# Case Study: A Minibinder Against N-alpha-acetyltransferase 30

The target is N-alpha-acetyltransferase 30 from Giardia, and the sequence shown may be a single domain of it.

Target sequence: MSVIEEHEGIVYRYYRDEADLRTVQNLFARELSEPYQIWTYRYFVEPWPTLTIFAESNEEIVGCCMANIETRSKSAKLDGVAKNPGVSHTDAASTYKRGYIGMISVIDAYKRRRIGQRLYMLVLKEMRNFGVTVISLETESDNIGALLFYESLGFRKMRLFSNYYMNGKNAYRMMKWLAPNID

Starting binder, the first incumbent: QGLTIKVFNNDDDPDTVIMIVRLAHENKKKFMDEVAEKFGLEPQPAAGGLIQVTATPEQAEKIKKIAERLEAQ

Here is the predicted structure of the unmutated complex.
């Protein structure tokens, strides 16, 4: 059973199979700053299928959040060897998990119903179950709506990249550190 | 460290693979330019700062080493 919940007439469910990816590719082709090819969707979904969640209305996809997880090494040079030579409690091979949101998109007819927020919260819950401690994303620096959305979720602008997209548009990297959790 | 490389069989052309590469933004142009110059390929940007490259398996191994070198600083 792929259904996670239903809220205000919207069904939220996990990715099921390739047909979902083809539907999303066609539906959101013009919503993205750069077109996604099927291989980009497969890159996200194949290793982390539970981090791709859809919103459906009347059995039709109206929104999607697509994400993955990267295991990153803690910088031993920054944490205890090069930066703080007197502190060697952190293993040089120590790692952490960083979530990455590739896409949150909701079709225009369903915007302003907090569907994007709910998609994010469901993916966040999955990310926490995998031990993610920080989430990052990039968004166009002049997309005020997206910036306000992510800031309302607790993301902060961390870096501006000039000419990030092929069309020359700039991007902010936004990040959110997850509180040491409710464990 | 932020380097991720996934290689898929190309369903449309069995002589090639599809590489999806994630690397630091400051290295993306260098990577794309070097791959294009050395192999005559056309790396394609994708969402999330990803780069897609269609290549032979032999080229893919060499392209992987380029990405690793650039990300090693």
């Amino acid at each position: 059973m792929s259904v996670i919940e239903e809220h205000e007439g919207i069904v939220y469910r996990y990715y099921r199979d390739e047909a979902d990816l083809r539907t999303v590719q066609n539906l959101f082709a013009r919503e993205l700053s750069e077109p996604y090819q099927i291989w980009t969707y497969r890159y996200f979904v194949e290793p982390w299928p539970t981090l791709t969640i859809f919103a459906e209305s009347n059995e039709e996809i109206v929104g999607c959040c697509m994400a993955n997880i990267e295991t990153r090494s803690k910088s031993a040079k920054l944490d205890g060897v090069a930066k703080n030579p007197g502190v060697s409690h952190t293993d040089a091979a120590s790692t952490y998990k960083r979530g990455y949101i590739g896409m949150i998109s909701v079709i225009d007819a369903y915007k302003r119903r907090r569907i994007g927020q709910r998609l994010y919260m469901l993916v966040l819950k999955e990310m926490r179950n995998f031990g993610v401690t920080v989430i990052s994303l990039e968004t166009e620096s002049d997309n005020i709506g997206a910036l306000l959305f992510y800031e309302s979720l607790g993301f902060r602008k961390m870096r501006l990249f000039s000419n990030y997209y092929m069309n020359g548009k700039n991007a902010y990297r936004m990040m959110k550190w997850l509180a040491p959790n409710i464990d | 460290q932020g380097l991720t490389i996934k290689v898929f069989n190309n369903d449309d052309d069995p002589d090639t693979v599809i590489m999806i590469v994630r690397l630091a933004h400051e290295n993306k142009k260098k990577f794309m330019d070097e791959v294009a110059e050395k192999f005559g390929l056309e790396p394609q940007p994708a969402a999330g700062g990803l780069i897609q490259v269609t290549a032979t398996p032999e080229q893919a191994e060499k392209i992987k080493k380029i990405a690793e070198r650039l990300e090693a600083q």

All structures and changes in binding described here are computed, not measured.

## 1. Gly48→Val

Variant Gly48→Val, scored against the target: a predicted gain in affinity. The mutation is carried forward, and the variant becomes the incumbent.

Residue 48 of the binder sits in the loop between strands 3 and 4. As glycine it has no side chain to offer, and its one contact is a hydrogen bond from its backbone to the target's Tyr100. As valine it gives up that bond and instead lies against the target's Tyr36, Phe44, Tyr100 and Gly102. The likely reason for the gain is that a compact nonpolar side chain suits a surface lined with aromatic rings, enough to outweigh the lost hydrogen bond.

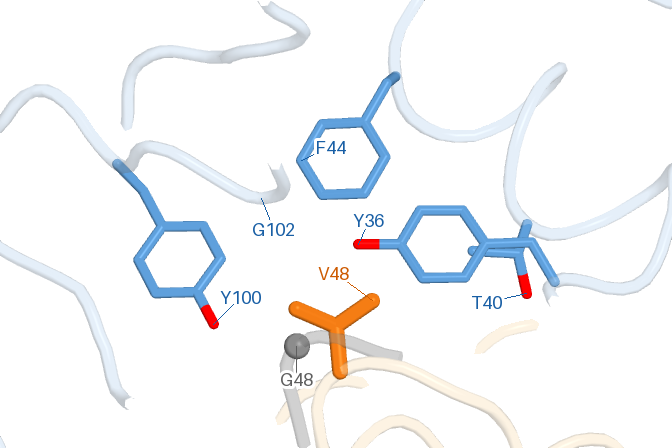
Close-up of Gly48→Val, with the old side chain in gray, the new one in orange and the target's Tyr36, Thr40, Phe44, Tyr100 and Gly102 in blue. Each close-up shows one of several predicted models, with close polar atoms joined by dashes; a bond that most other predictions lack is treated as absent in the text.

## 2. His25→Lys with Gln52→Leu

His25→Lys with Gln52→Leu: a much worse binder, by prediction. Neither mutation is kept, and the Val48 design remains the incumbent.

The two positions lie far apart in the binder's sequence, His25 in helix 1 and Gln52 in strand 4. In the incumbent, His25 rests against the target's Phe161 and Tyr164, and its side chain hydrogen-bonds to the backbone of Ser162. Lys25 keeps only the contact with Phe161. At position 52, leucine still covers the target's Trp39, as glutamine did. Contacts elsewhere thin out too: Phe8 loses Tyr43, Asp11 loses Trp39 and Arg22 loses Tyr100. The loss of histidine's ring and hydrogen bond may well contribute, but the pair was scored together, so the blame cannot be divided.

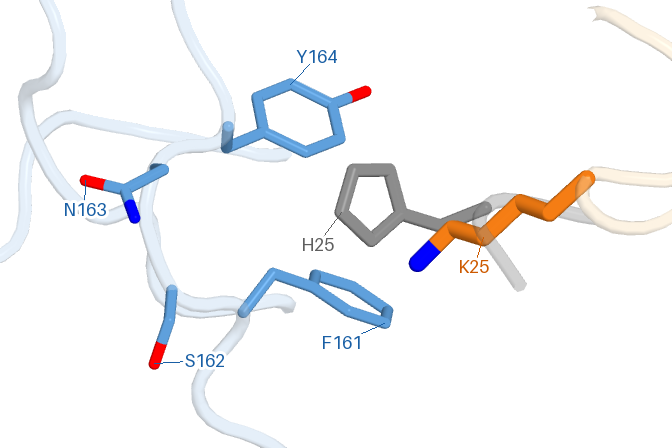
Close-up of His25→Lys, with the target's Phe161, Ser162, Asn163 and Tyr164.

## 3. Phe8→Tyr

Scoring of Phe8→Tyr against the target places it below the incumbent in predicted affinity. Phenylalanine stays.

Residue 8 is in strand 1, where Phe8 sits among the target's Trp39, Arg42, Tyr43 and Glu46. Tyrosine differs only by a hydroxyl group. Tyr8 still lies against Trp39 and Arg42, and its side chain gains a hydrogen bond to the backbone of Tyr43, but the contact with Glu46 is gone. One plausible reading is that the new hydrogen bond does not repay the cost of placing a polar group in a spot that phenylalanine already fills well.

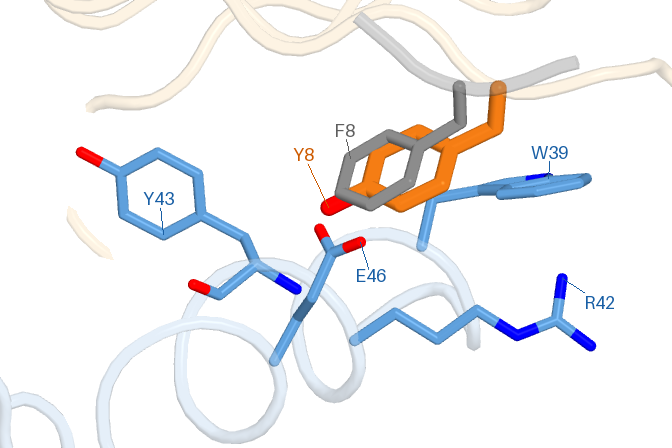
Close-up of Phe8→Tyr, with the target's Trp39, Arg42, Tyr43 and Glu46.

## 4. Ala46→Thr

Variant Ala46→Thr, scored against the target: no real change in predicted affinity. The mutation is not carried forward.

Ala46 lies in strand 3, at the margin of the interface, where it only grazes the target's Glu34 and Thr40. Threonine is larger and brings a hydroxyl group, yet it makes the same two slight contacts and no hydrogen bond. Elsewhere, the binder's Arg22 picks up a salt bridge with the target's Glu138, with no visible benefit to the ranking. A side chain that gains no firm contact can reasonably be expected to change little.

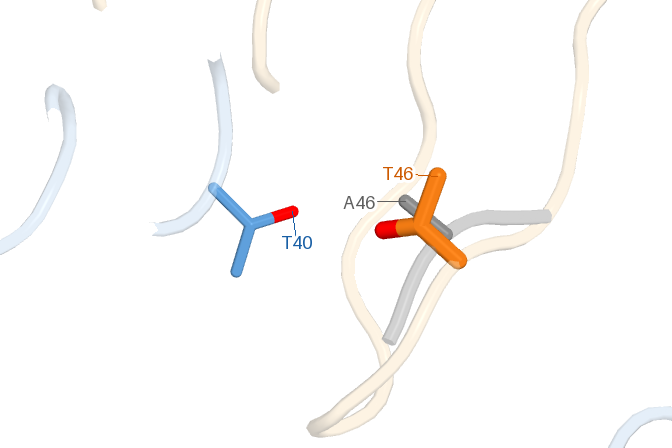
Close-up of Ala46→Thr, with the target's Thr40.

## 5. His25→Asp

His25→Asp: a worse binder, by prediction. Histidine stays at position 25.

This time the helix 1 position is changed alone. Asp25 keeps contact with the target's Phe161 and forms a new salt bridge with Arg173. In exchange, it loses the contact with Tyr164 and the side-chain hydrogen bond to the backbone of Ser162. Its neighbor in the binder, Glu26, also loses its salt bridge with the target's Arg159. The net count of salt bridges is therefore unchanged, while the aromatic ring and its hydrogen bond are gone, which probably accounts for the decline.

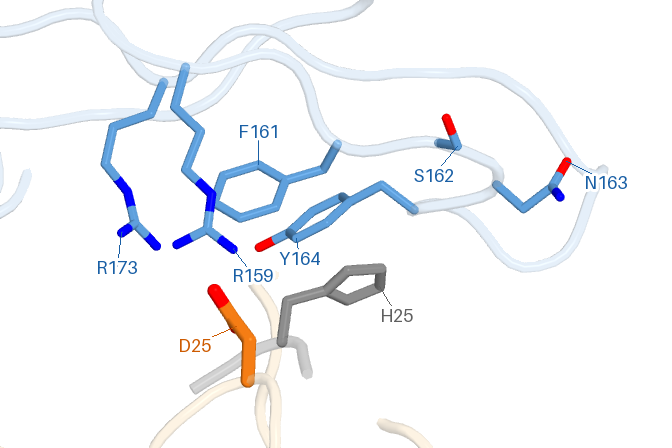
Close-up of His25→Asp, with the target's Arg159, Phe161, Ser162, Asn163, Tyr164 and Arg173.

## 6. Phe8→Tyr with Ala47→Gly

Scoring of Phe8→Tyr with Ala47→Gly against the target places the pair above the incumbent in predicted affinity. Both mutations are carried forward, joining Val48.

Tyr8 now keeps only Trp39 of the four target residues that Phe8 touched. In strand 3, Ala47 lies against the target's Glu34 and Tyr36, whereas Gly47 makes only slight contacts with Glu34, Pro35, Tyr36 and Thr40. The neighboring Ala46, however, comes into play: its backbone hydrogen-bonds to the backbone of Gln37 and also to Thr40, and it rests against Gln37. The smaller glycine may let the strand settle closer to the target.

Tyr8 alone ranked below this same incumbent, so the improvement depends on glycine being present. Whether glycine would do as well beside Phe8 is untested.

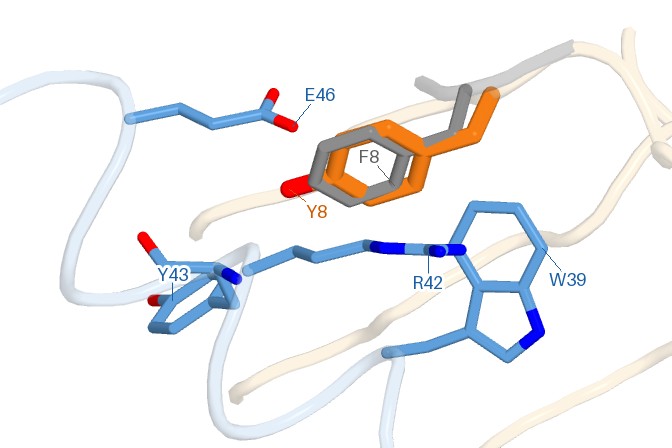
Close-up of Phe8→Tyr from the paired variant, with the target's Trp39, Arg42, Tyr43 and Glu46.

## 7. His25→Leu with Ala46→Asn

Variant His25→Leu with Ala46→Asn, scored against the target: a large predicted loss in affinity. Neither mutation is kept.

Leu25 has no steady contact with the target, so everything His25 made with Phe161, Tyr164 and the backbone of Ser162 disappears. In strand 3, Asn46 hydrogen-bonds to Thr40 and lies against Tyr36, but the backbone pairing with Gln37 is lost. Val48 also loses Thr40, while Tyr8 gains Arg42 and Arg22 rests against Glu70. Leucine can replace neither histidine's polarity nor its aromatic ring, a likely part of the loss, though the share owed to Asn46 remains unknown.

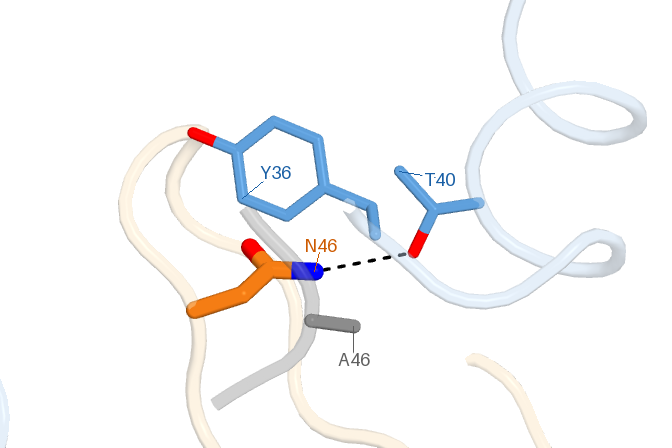
Close-up of Ala46→Asn, with the old binder laid onto the new pose and the target's Tyr36 and Thr40.

## 8. Leu23→Ile

Leu23→Ile: no real change in predicted binding. Leucine is retained.

Residue 23 sits in the loop that leads into helix 1, and neither leucine nor isoleucine has a steady contact with the target. The two side chains are equal in size and equally nonpolar, differing only in where they branch. With no contact to gain or lose, a flat result is unsurprising.

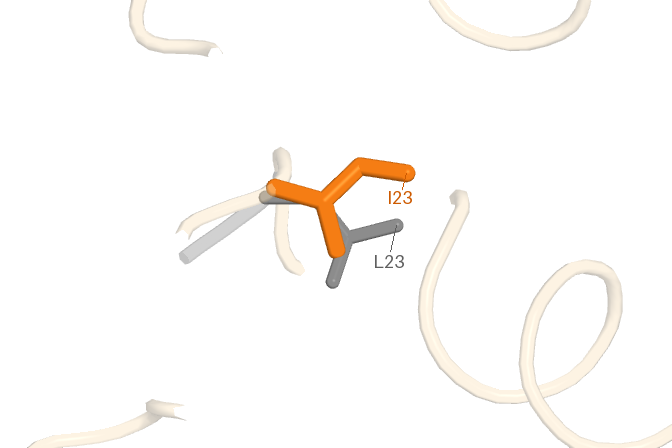
Close-up of Leu23→Ile, where no target residue is close enough to be drawn.

## 9. Gln52→Asn

Scoring of Gln52→Asn against the target places it below the incumbent in predicted affinity. Glutamine stays.

Gln52, in strand 4, lies against the target's Trp39. Asparagine carries the same amide group on a shorter side chain. Asn52 no longer covers Trp39; it turns to Gln37 instead, resting against it and forming a hydrogen bond. The shorter reach probably costs the contact with the large tryptophan ring, and one polar contact does not appear to make up for it.

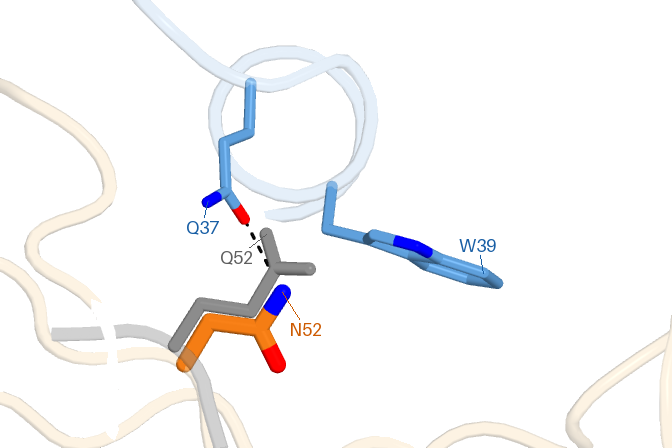
Close-up of Gln52→Asn, with the target's Gln37 and Trp39.

## 10. Gln52→Glu

Variant Gln52→Glu, scored against the target: a predicted loss in affinity. Glutamine stays here as well.

Glutamate nearly matches glutamine in size and shape but carries a negative charge. Glu52 only brushes the target's Gln37 and Trp39, so the firm contact with Trp39 is lost and no salt bridge takes its place. A charge left without a partner beside an aromatic ring is a plausible reason for the decline.

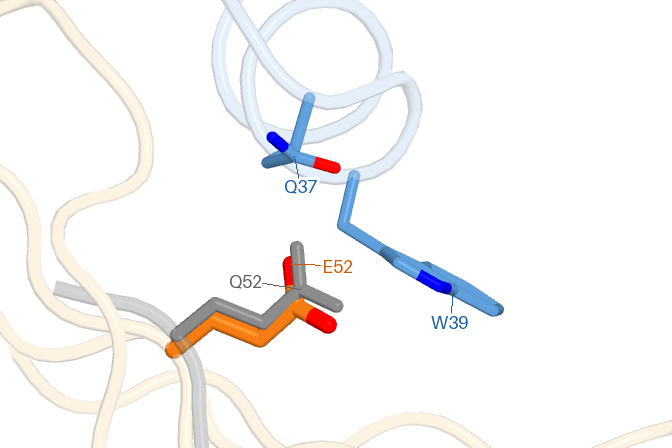
Close-up of Gln52→Glu, with the target's Gln37 and Trp39.

## 11. Asp11→Pro

Asp11→Pro: roughly the same binder, by prediction. The mutation is not carried forward.

Asp11 belongs to the loop after strand 1 and forms a salt bridge with the target's Arg42. Proline cannot do so, but Pro11 lies against Trp39 instead. Arg22 also ceases to sit near the like-charged Arg173 of the target. The nonpolar contact with Trp39 may offset the lost salt bridge, which would leave the position tolerant of two very different side chains.

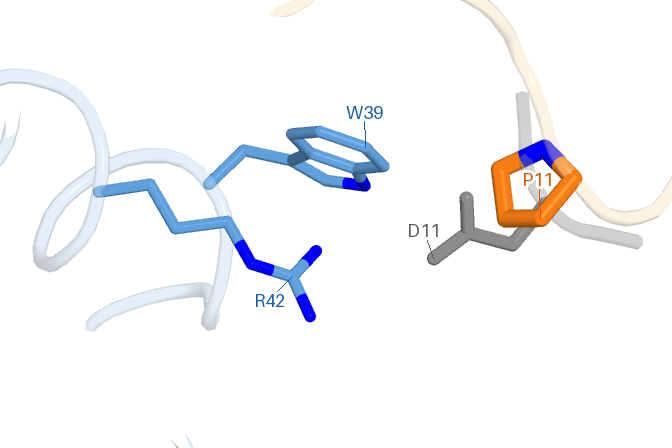
Close-up of Asp11→Pro, with the target's Trp39 and Arg42.

## 12. Arg22→Lys

Scoring of Arg22→Lys against the target places it about level with the incumbent in predicted affinity. Arginine is retained.

Residue 22 is at the end of strand 2. In the incumbent's pose, Arg22 rests against the target's Tyr100 and lies near Arg173, a like charge. Lys22 forms a salt bridge with Glu70 but lies near another like charge, Arg72. Both side chains are long and positive, and both face a mixed patch of charges, which may be why the exchange matters so little.

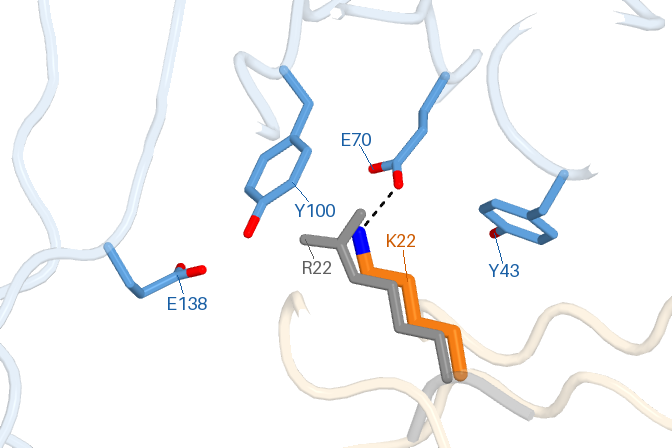
Close-up of Arg22→Lys, with the target's Tyr43, Glu70, Tyr100 and Glu138.

## 13. Thr4→Asp

Variant Thr4→Asp, scored against the target: a predicted gain in affinity. The mutation is carried forward, so the incumbent now holds Asp4, Tyr8, Gly47 and Val48.

Thr4, in strand 1, simply lies against the target's Tyr43. Asp4 keeps that contact and adds a hydrogen bond to the same residue. Arg22 is also no longer close to the like-charged Arg173. The added hydrogen bond, won without giving up the existing contact, is the simplest explanation for the improvement.

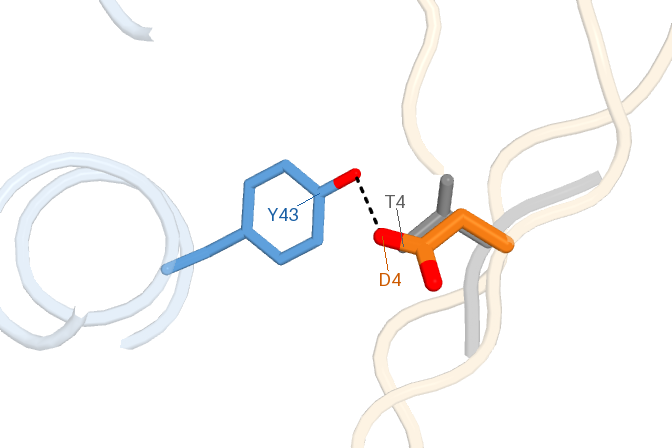
Close-up of Thr4→Asp, with the target's Tyr43.

## 14. Tyr8→Ile

Tyr8→Ile: a far worse binder, by prediction. Tyrosine stays.

Isoleucine is nonpolar but has no ring. Ile8 still touches Trp39, the same target residue that Tyr8 contacts, so the list of contacts does not by itself explain so large a drop. The loss of the flat aromatic surface is a reasonable suspect, since phenylalanine and tyrosine have both served at this position in an incumbent.

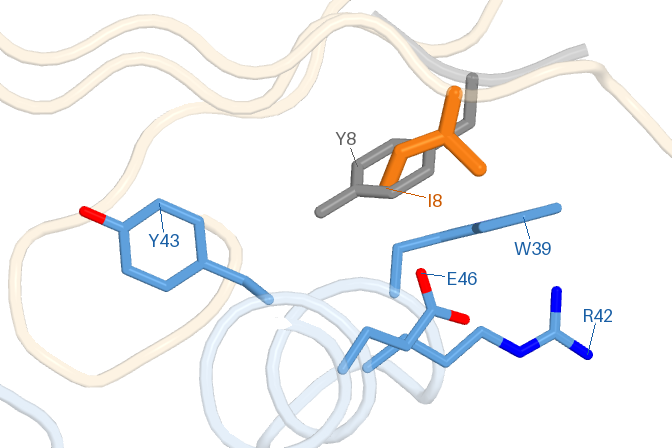
Close-up of Tyr8→Ile, with the target's Trp39, Arg42, Tyr43 and Glu46.

## 15. Lys6→Trp

Scoring of Lys6→Trp against the target places it below the incumbent in predicted affinity. Lysine stays.

Lys6 sits in strand 1 and lies against the target's Tyr43. Trp6 keeps that contact and adds the target's Pro47, so on contacts alone it should do at least as well. The contacts do not explain the result. Tryptophan is bulkier and lacks lysine's positive charge, and either difference could matter.

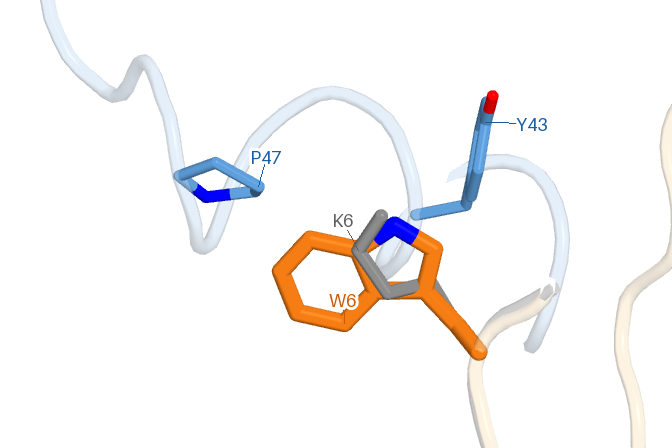
Close-up of Lys6→Trp, with the target's Tyr43 and Pro47.

## 16. Arg22→His with Gly49→Ser

Variant Arg22→His with Gly49→Ser, scored against the target: a large predicted loss in affinity. Neither mutation is kept.

In the incumbent, Arg22 forms a salt bridge with the target's Glu70. His22 merely skims Glu70 and Tyr43. In the loop between strands 3 and 4, Gly49 only grazes Tyr164, while Ser49 hydrogen-bonds to it. Other contacts loosen: Ala46 loses its backbone pairing and its contact with Gln37, and Val48 loses Tyr36, although Tyr8 gains Arg42. Histidine is shorter than arginine and less reliably charged, which may explain the lost salt bridge, but the effect of Ser49 cannot be separated.

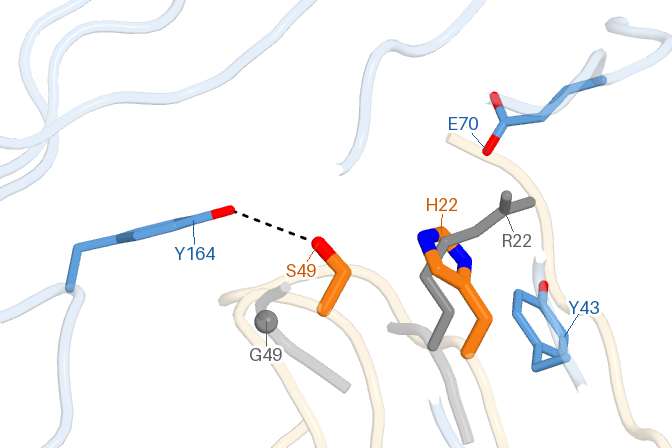
Close-up of Arg22→His and Gly49→Ser, with the target's Tyr43, Glu70 and Tyr164.

## The final design

The best design overall is the incumbent from the thirteenth variant, which carries Thr4→Asp, Phe8→Tyr, Ala47→Gly and Gly48→Val. Its predicted affinity ranks far above that of the starting binder.

Final binder: QGLDIKVYNNDDDPDTVIMIVRLAHENKKKFMDEVAEKFGLEPQPAGVGLIQVTATPEQAEKIKKIAERLEAQ

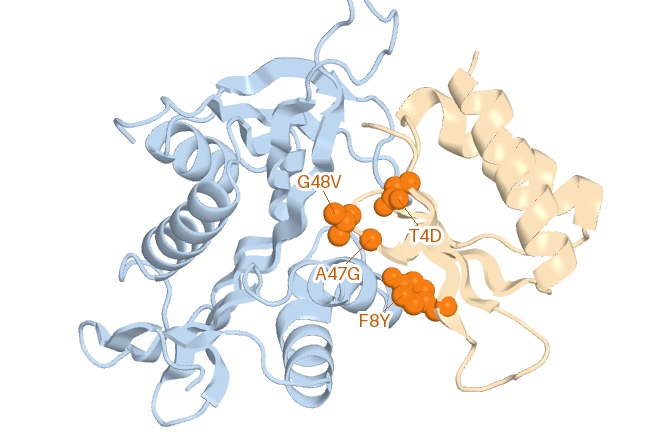
The whole final complex, with the target in pale blue, the binder in pale orange and the side chains that differ from the start as orange spheres.

## What this target wants from a binder

The predictions favor a binder that covers the target's aromatic surface closely and places a few polar groups precisely. Around Trp39 and Tyr43, they favor an aromatic side chain at position 8: tyrosine when glycine is at 47, phenylalanine when alanine is there, and not isoleucine. Position 52 favors glutamine; the shorter asparagine and the charged glutamate both rank lower. Aspartate at position 4 suits Tyr43, and lysine at position 6 is preferred to tryptophan.

Near Tyr36, Phe44 and Tyr100, the predictions favor a small nonpolar side chain, valine, at position 48. Beside it, glycine at 47 works together with Tyr8, in a pose where the backbone of residue 46 bonds to Gln37 and Thr40.

At Phe161, Ser162 and Tyr164, histidine is the side chain to keep at position 25. Aspartate alone ranks lower, and lysine and leucine appear only in pairs that fall far behind. Position 22 accepts arginine or lysine near Glu70; histidine is doubtful, having been tested only alongside Ser49. Positions 11 and 23 tolerate the single changes tried, as does position 46 with threonine.

The main things to avoid are losing aromatic surface at position 8, placing an unpaired charge against Trp39, and trading His25's combined contacts for a single salt bridge. A new contact is no guarantee of a better predicted binder: it has to be worth more than what it displaces.